Engineer: The target is a phosphoribosyltransferase domain-containing protein from Strongyloidea: MAHRRVLLLYPVVSTGTTVLKAISALMDSKVEEENIYLTTLFITPHSIKTICKKFPRVTVITSDVTTGVPYSFAMKYFGTD

The starting antibody Fv, numbered sequentially along each chain: VH: EVQLVESGGGLIQPGGSLRLSCAASGLTVGDYSLSWVRQAPGKGLEWVSVILGGGRTYYADSVKGRFTISRDNSKNTLYLQMNSLRAEDTAVYYCARLSLYESSWGQGTLVTVSS VL: DIQMTQSPSSLSASVGDRVTITCQASQDDFNFINWYQQKPGKAPKLLIYDTSSLQTGVPSRFSGSGSGTDFTFTISSLQPEDIATYYCQQYDPPSTTFGQGTRLEIK

Modelled complex:
């Protein structure tokens, strides 16, 4: 039995759309949900709630859960939604 | 090119059992998610079940406990075991490869549940 | 469970008309919305994925838009070959949900 752990690195998670698509694509293949680790610097409460509701076996590791992620900062430095 | 061919449909009495098969080509059944979707005559599409690439299975509430999705990777074939069939299970059953960006469907196999 | 409410249930229009079909999700959690065309006796065909992205080989007269819970599918200029039933679908892995369908006819 192959136990492949996958680390997803997303510095800023605002709406969570890109992360949800990435997790869905991994689970569409052979990757087990419990082997997926989402690592962020900043994540919104909405995004973490949605991700944990849809994928309760995914481990989320973050530096900060904040409603205050500056959109201009995220777009300037990371270019993610 | 992904091709999906369903078989095993037919006429069955209420309470009976039937196993549907879906032979796949152009896709390795054991590596990707595959779903069953059904359509009652003159009605809309209803998702039934999925087996994920990793092997975990999920079911619509209407079929939980009665239907079992499975696969045989050596035959590259997906199955749906249907038990305790009811008249409302009468439908065309499609095997489908459904992902974020992919949609491949078989032509369907008819299951009729009637006294 | 997310419910997809599609309207109208049927629609008649003339060749060249702009046709609009709507779909409303019961929740605004994460809505990856696809649109399908199904002709009688055939399997569904994907036209639009992820709200607005056109599938390869699909004519540009088809488009999609929307956000939150409200989504729209548009045929800019109806052609005779567009007679079909149209379904919205929420791809919500591990599961998925379809709208009840819109039957499109030519006047």
């Amino acid at each position: 039995m192959a136990h492949r752990r996958v680390l997803l690195l997303y510095p800023v998670v605002s709406t969570g759309t890109t992360v949800l698509k990435a997790i869905s694509a991994l689970m569409d293949s052979k990757v087990e949900e419990e082997n997926i680790y989402l690592t962020t610097l900043f994540i919104t409460p909405h995004s973490i709630k949605t991700i944990c509701k849809k994928f309760p076996r995914v481990t989320v590791i973050t530096s900060d859960v904040t409603t205050g992620v500056p959109y201009s900062f995220a777009m300037k430095y990371f270019g993610t939604d | 090119e992904v091709q999906l061919v369903e078989s095993g449909g037919g006429l069955i009495q209420p309470g009976g059992s039937l196993r549907l098969s879906c032979a796949a080509s152009g896709l390795t059944v054991g590596d990707y998610s595959l779903s069953w979707v059904r359509q009652a005559p003159g009605k809309g599409l209803e998702w039934v079940s999925v087996i994920l690439g990793g092997g975990r299975t999920y079911y619509a509430d209407s079929v939980k406990g009665r239907f079992t999705i499975s696969r045989d990777n050596s035959k590259n074939t997906l199955y749906l075991q249907m038990n305790s069939l009811r008249a409302e299970d009468t439908a065309v059953y499609y095997c489908a490869r459904l992902s974020l960006y992919e949609s491949s469907w078989g032509q369907g196999t008819l299951v009729t549940v009637s006294s | 469970d997310i419910q997809m409410t599609q309207s109208p249930s049927s629609l008649s229009a003339s060749v060249g008309d702009r046709v609009t079909i709507t779909c409303q999700a019961s929740q605004d959690d994460f809505n990856f919305i696809n649109w399908y065309q199904q002709k009688p006796g055939k399997a569904p065909k994907l036209l639009i994925y992820d709200t607005s992205s056109l599938q390869t080989g699909v004519p540009s007269r088809f488009s999609g838009s929307g956000s939150g819970t409200d989504f729209t599918f548009t045929i800019s200029s109806l052609q005779p070959e567009d007679i079909a039933t149209y379904y919205c679908q929420q791809y919500d892995p591990p599961s998925t949900t379809f709208g009840q369908g819109t039957r499109l006819e030519i006047k």

Analyst: All structures and binding effects here are predicted from models, not measured.

Engineer: Heavy-chain Gly30 grazes target Lys30, and light-chain Pro94 has no steady contact. Weaker or stronger with heavy-chain G30F and light-chain P94R?

Analyst: Stronger, by prediction, making this the incumbent. Arg94 packs against target Met27 and Phe55, salt-bridges Glu33 and hydrogen-bonds to Lys54's backbone. Phe30 adds little contact, so arginine's reach and charge probably matter more.

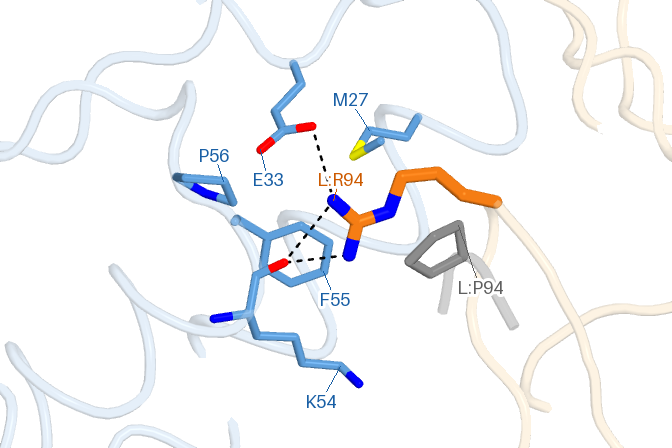
Light-chain P94R near target Met27, Glu33, Lys54 and Phe55, with old side chains gray, new ones orange and target residues blue. Each close-up shows one of several predicted models, with close polar atoms joined by dashes; a bond that most other predictions lack is treated as absent in the text.

Engineer: Heavy-chain Gly53 makes backbone hydrogen bonds with target Asp28 and Ser29; light-chain Asp50 salt-bridges target Lys21. Would heavy-chain G53Y with light-chain D50G leave binding unaffected?

Analyst: No, predicted binding drops sharply. Tyr53 lies against target Lys30 and Glu32, but those backbone bonds and the salt bridge vanish. Either loss could be responsible.

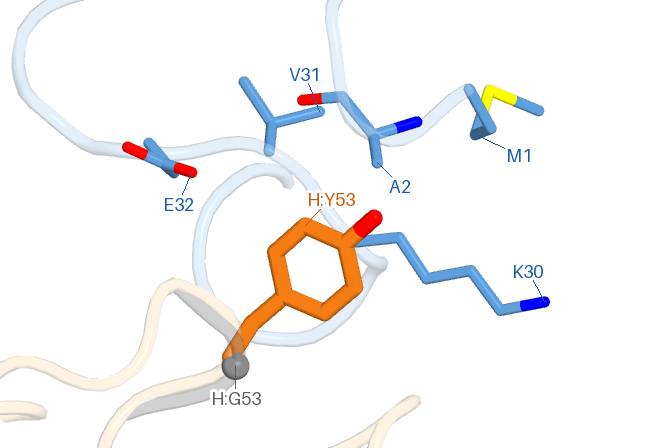
Heavy-chain G53Y near target Lys30 and Glu32, with the old binder laid onto the new pose.

Engineer: Heavy-chain Asp31 salt-bridges target Lys30, and heavy-chain Gly54 bonds backbone to backbone with target Ser29. What is the expected effect of D31E with G54D?

Analyst: Expected to diminish binding greatly. Both interactions go. Glutamate keeps the charge but perhaps overreaches, while Asp54 likely repels nearby target Glu32.

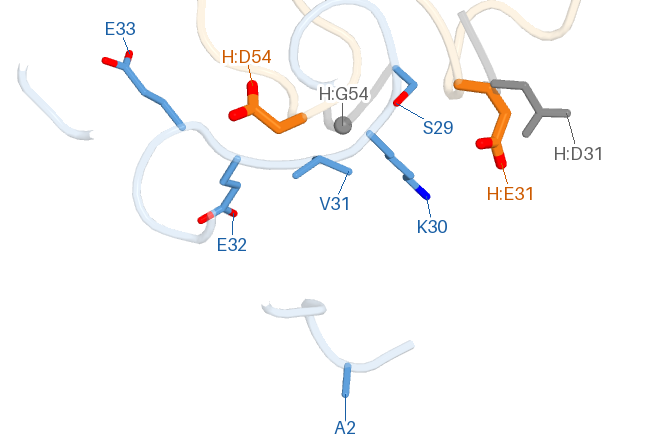
Heavy-chain G54D and D31E near target Ser29, Lys30 and Glu32.

Engineer: Light-chain Phe30 contacts target Thr17, Leu20 and Thr50; light-chain Phe32 contacts Leu20, Lys21 and Lys54. What's the verdict on light-chain F30A and F32W, with heavy-chain G54S at the Ser29 bond?

Analyst: Favourable: modelled binding improves, and all three carry forward. Ala30 gives up most of its packing, but Trp32 adds target Ser24 and Phe55, plausibly because its larger ring spans both helices. Ser54 keeps the backbone bond and touches target Lys30.

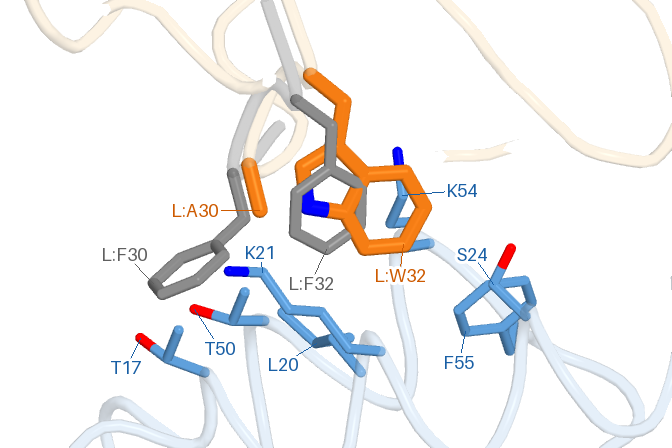
Light-chain F32W and F30A near target Leu20, Lys21, Ser24, Lys54 and Phe55.

Engineer: Heavy-chain Phe30 only brushes target Lys30, and heavy-chain Tyr58 has no lasting contact. Is F30Q with Y58F deleterious?

Analyst: No, it is predicted to be about neutral, so the incumbent stays. Gln30 and Phe58 engage the target as little as their predecessors, which probably explains it.

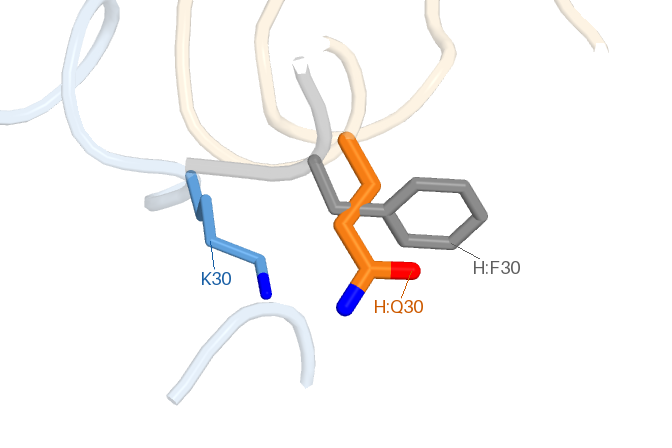
Heavy-chain F30Q beside target Lys30.

Engineer: Heavy-chain Leu98 grazes target Asp28, while heavy-chain Leu100 rests on target Lys21 and Ser24. Weaker or stronger with L98H and L100Y?

Analyst: Much weaker in the prediction. His98 still only grazes Asp28, and Tyr100 keeps Lys21 alone. Heavy-chain residues 33, 53 and 54 lose backbone bonds, suggesting that the rings disturb how neighbouring loops sit.

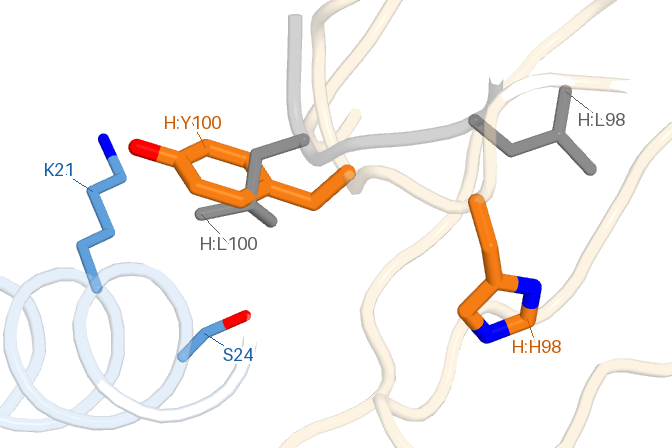
Heavy-chain L100Y and L98H, with target Lys21 and Ser24.

Engineer: On the heavy chain, Ser33 hydrogen-bonds to target Asp28, Arg97 salt-bridges it, and Gly53 bonds to target Ser29's backbone. Would S33D, G53Y and R97H leave binding unaffected?

Analyst: No, computed binding falls steeply, and no reliable pose emerges. Adding an acid near Asp28 while removing its positive partner is plausibly costly, as is bulk at 53.

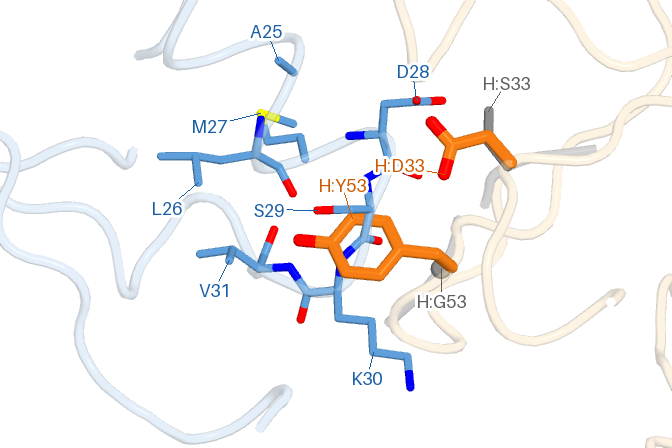
Heavy-chain G53Y and S33D near target Asp28 and Ser29, with the variant laid onto the earlier pose.

Engineer: Heavy-chain Phe30 skims target Lys30, heavy-chain Gly53 holds Ser29, and light-chain Asp50 pairs with Lys21. What should I expect from heavy-chain F30M and G53S with light-chain D50T?

Analyst: Expect greatly diminished binding. The complex is too uncertain to read contacts from. Threonine cannot replace the salt bridge, and even serine may crowd position 53.

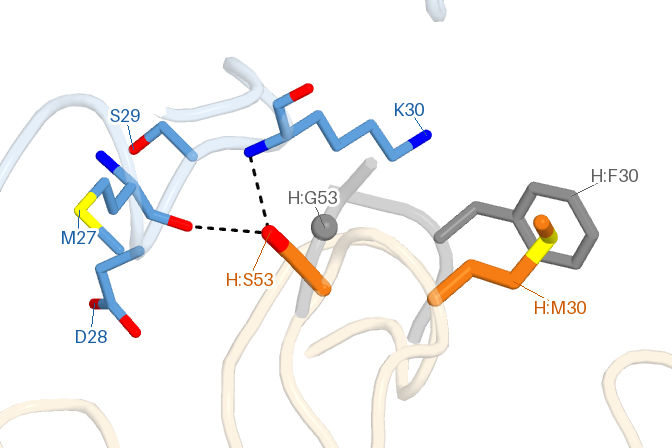
Heavy-chain G53S and F30M near target Asp28, Ser29 and Lys30.

Engineer: Heavy-chain Ser33 bonds to both backbone and side chain of target Asp28, while heavy-chain Phe30 remains peripheral. What's the verdict on F30S with S33G?

Analyst: Favourable, with stronger predicted binding; this becomes the incumbent. Ser30 hardly touches target Lys30. Gly33 makes both Asp28 bonds through its own backbone, and heavy-chain Tyr32 now packs against Asp28. Removing the side chain may allow a closer fit.

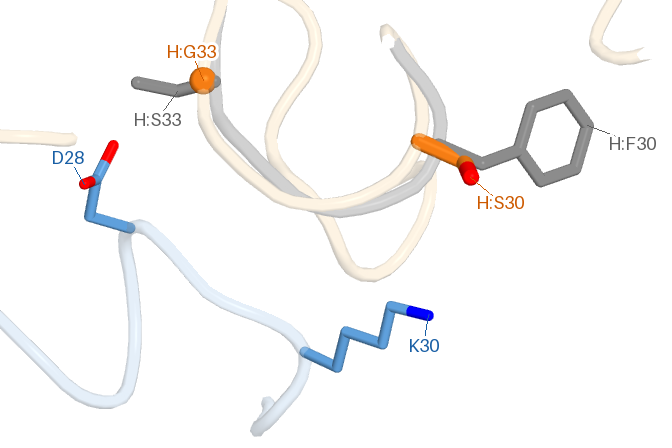
Heavy-chain S33G and F30S near target Asp28 and Lys30.

Engineer: At target Asp28 and Ser29, heavy-chain Tyr32 packs, Leu52 brushes past and Gly53 makes backbone bonds. Are heavy-chain Y32H, L52I and G53A together deleterious?

Analyst: Yes, severely, in the model. His32 and Ile52 lose contact, Ala53 leans on target Lys30, and backbone bonds from heavy-chain residues 33, 53 and 54 disappear. Even a methyl group may obstruct this close approach.

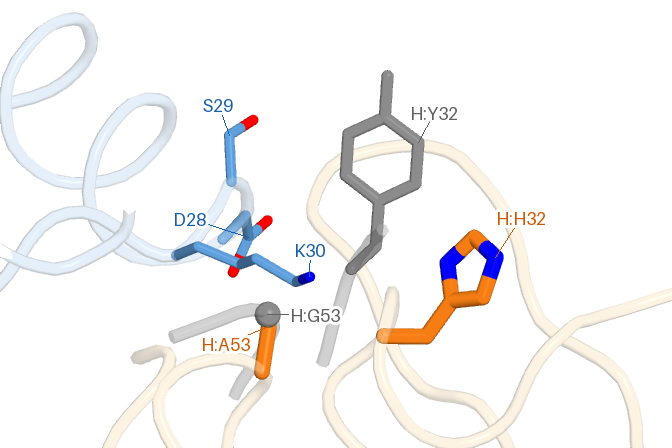
Heavy-chain G53A and Y32H near target Asp28, Ser29 and Lys30.

Engineer: Light-chain Asp29 salt-bridges target Lys53 and hydrogen-bonds to Lys54. Heavy-chain Gly53 holds target Asp28 and Ser29, and heavy-chain Leu100 touches Lys21. Weaker or stronger with heavy-chain G53F and L100Y plus light-chain D29H?

Analyst: Far weaker by prediction, without a trustworthy pose. Crowding and a lost charge pair are plausible causes, but I cannot separate them.

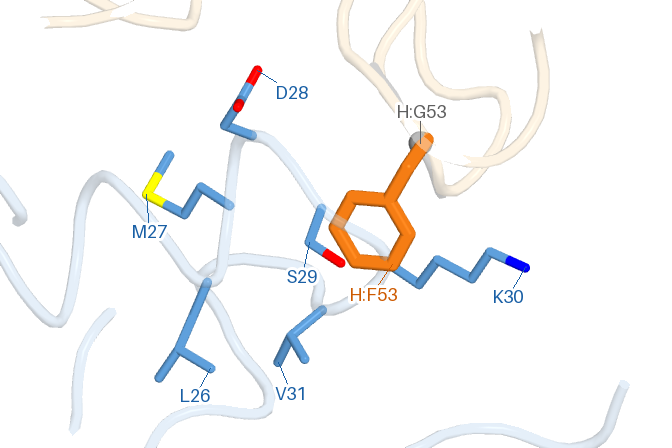
Heavy-chain G53F near target Asp28 and Ser29, with the variant laid onto the earlier pose.

Engineer: Light-chain Trp32 covers target Leu20, Lys21, Ser24, Lys54 and Phe55. Would light-chain W32F, with heavy-chain G53A at the Asp28 and Ser29 bonds, leave binding unaffected?

Analyst: No, modelled binding drops heavily. The smaller Phe32 reaches only Leu20 and Lys21, and Ala53 again trades backbone bonds for contact with target Lys30. Both probably contribute.

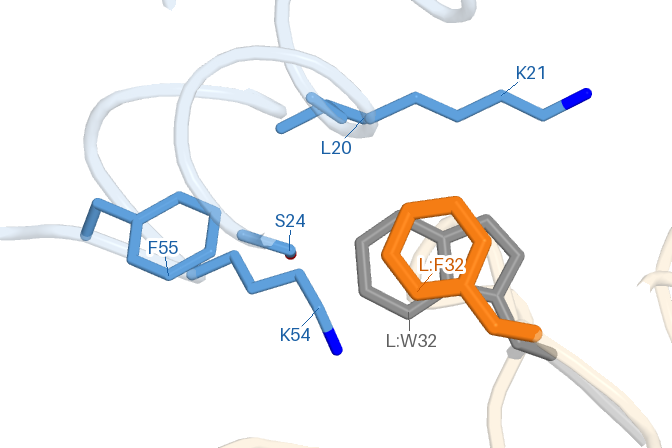
Light-chain W32F near target Leu20, Lys21, Ser24, Lys54 and Phe55.

Engineer: Heavy-chain Ser30 and Leu98 graze target Lys30 and Asp28 respectively; light-chain Asp29 engages Lys53 and Lys54. What is expected of heavy-chain S30P and L98G with light-chain D29Y?

Analyst: A large expected loss of binding. Tyr29 packs against target Lys53 but cannot salt-bridge it. Pro30 and Gly98 remain marginal contacts, yet may reshape their loops, since the heavy chain's hold on Asp28 loosens.

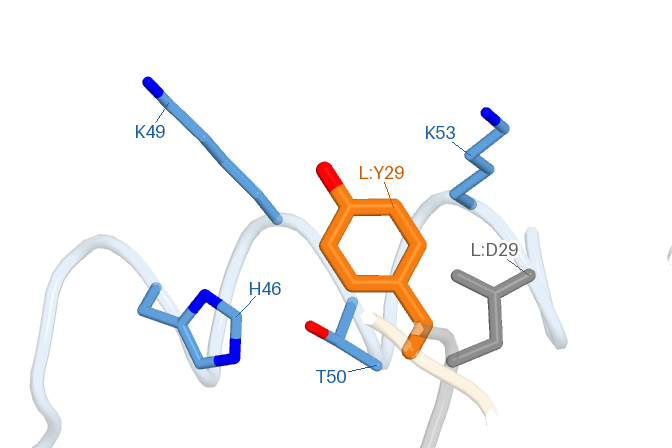
Light-chain D29Y near target Thr50 and Lys53, with the old binder laid onto the new pose.

Engineer: Heavy-chain Arg56 salt-bridges target Glu32 and Glu34, though it lies near target Arg57. Heavy-chain Leu100 contacts Lys21. What's the verdict on R56Q with L100V?

Analyst: Unfavourable, with weaker predicted binding. Gln56 merely packs against Glu32, and the shorter Val100 loses contact. Relief from Arg57's like charge apparently fails to offset these losses.

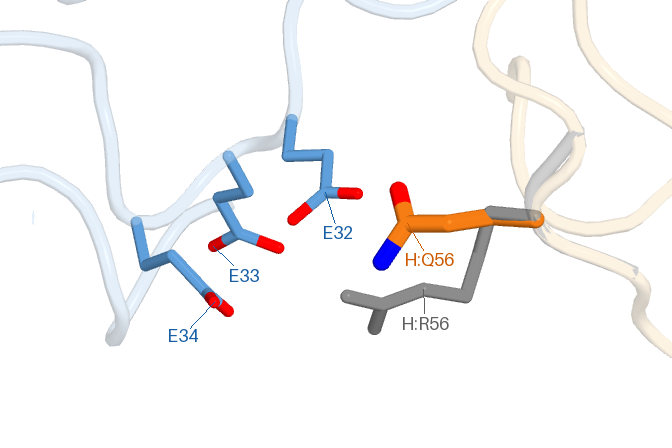
Heavy-chain R56Q beside target Glu32, Glu33 and Glu34.

Engineer: Light-chain Arg94 engages target Met27, Glu33, Lys54 and Phe55; heavy-chain Ser30 skims Lys30, and heavy-chain Leu100 touches Lys21. Are heavy-chain S30E and L100G with light-chain R94Y deleterious?

Analyst: Yes, strongly so by prediction. Glu30 gains a salt bridge to target Lys30, but Gly100 loses contact and Tyr94 keeps only Phe55. Those losses likely outweigh the gain.

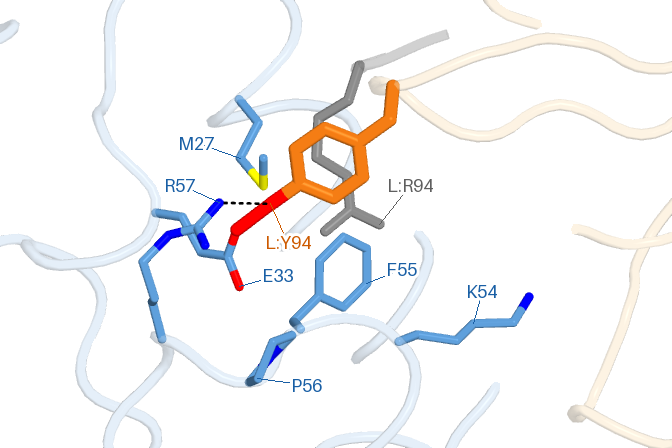
Light-chain R94Y near target Met27, Glu33, Lys54 and Phe55.

Engineer: Which design comes out best?

Analyst: The incumbent carrying heavy-chain G30S, S33G and G54S with light-chain F30A, F32W and P94R. Its interface is confidently modelled, and its predicted binding far exceeds the start's: VH: EVQLVESGGGLIQPGGSLRLSCAASGLTVSDYGLSWVRQAPGKGLEWVSVILGSGRTYYADSVKGRFTISRDNSKNTLYLQMNSLRAEDTAVYYCARLSLYESSWGQGTLVTVSS VL: DIQMTQSPSSLSASVGDRVTITCQASQDDANWINWYQQKPGKAPKLLIYDTSSLQTGVPSRFSGSGSGTDFTFTISSLQPEDIATYYCQQYDPRSTTFGQGTRLEIK

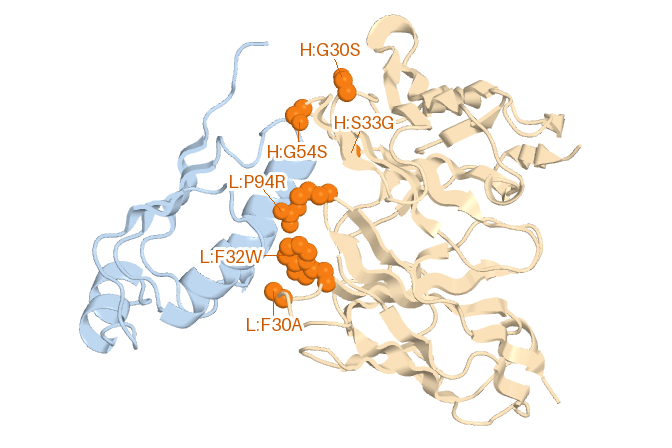
The final complex, target pale blue and binder pale orange, with side chains that differ from the start as orange spheres.

Engineer: What does this target want from a binder?

Analyst: Changes always came together, so individual roles are inferred. The predictions favour close backbone pairing with target Asp28 and Ser29, through heavy-chain Gly33, Gly53 and Ser54, with Tyr32 packing alongside.

They also favour opposite charges. Heavy-chain Asp31 meets target Lys30, heavy-chain Arg56 meets Glu32 and Glu34, and heavy-chain Arg97 meets Asp28. Light-chain Asp29, Asp50 and Asp92 meet target Lys53, Lys21 and Lys54 respectively.

For packing, they favour broad light-chain Trp32 across the helices, long light-chain Arg94 reaching target Met27, Phe55 and Glu33, and heavy-chain Leu100 against Lys21. Heavy-chain position 30 seems more permissive.

They argue against any side chain at heavy-chain 53, an acid at heavy-chain 54, replacing Leu100, and giving up established salt bridges.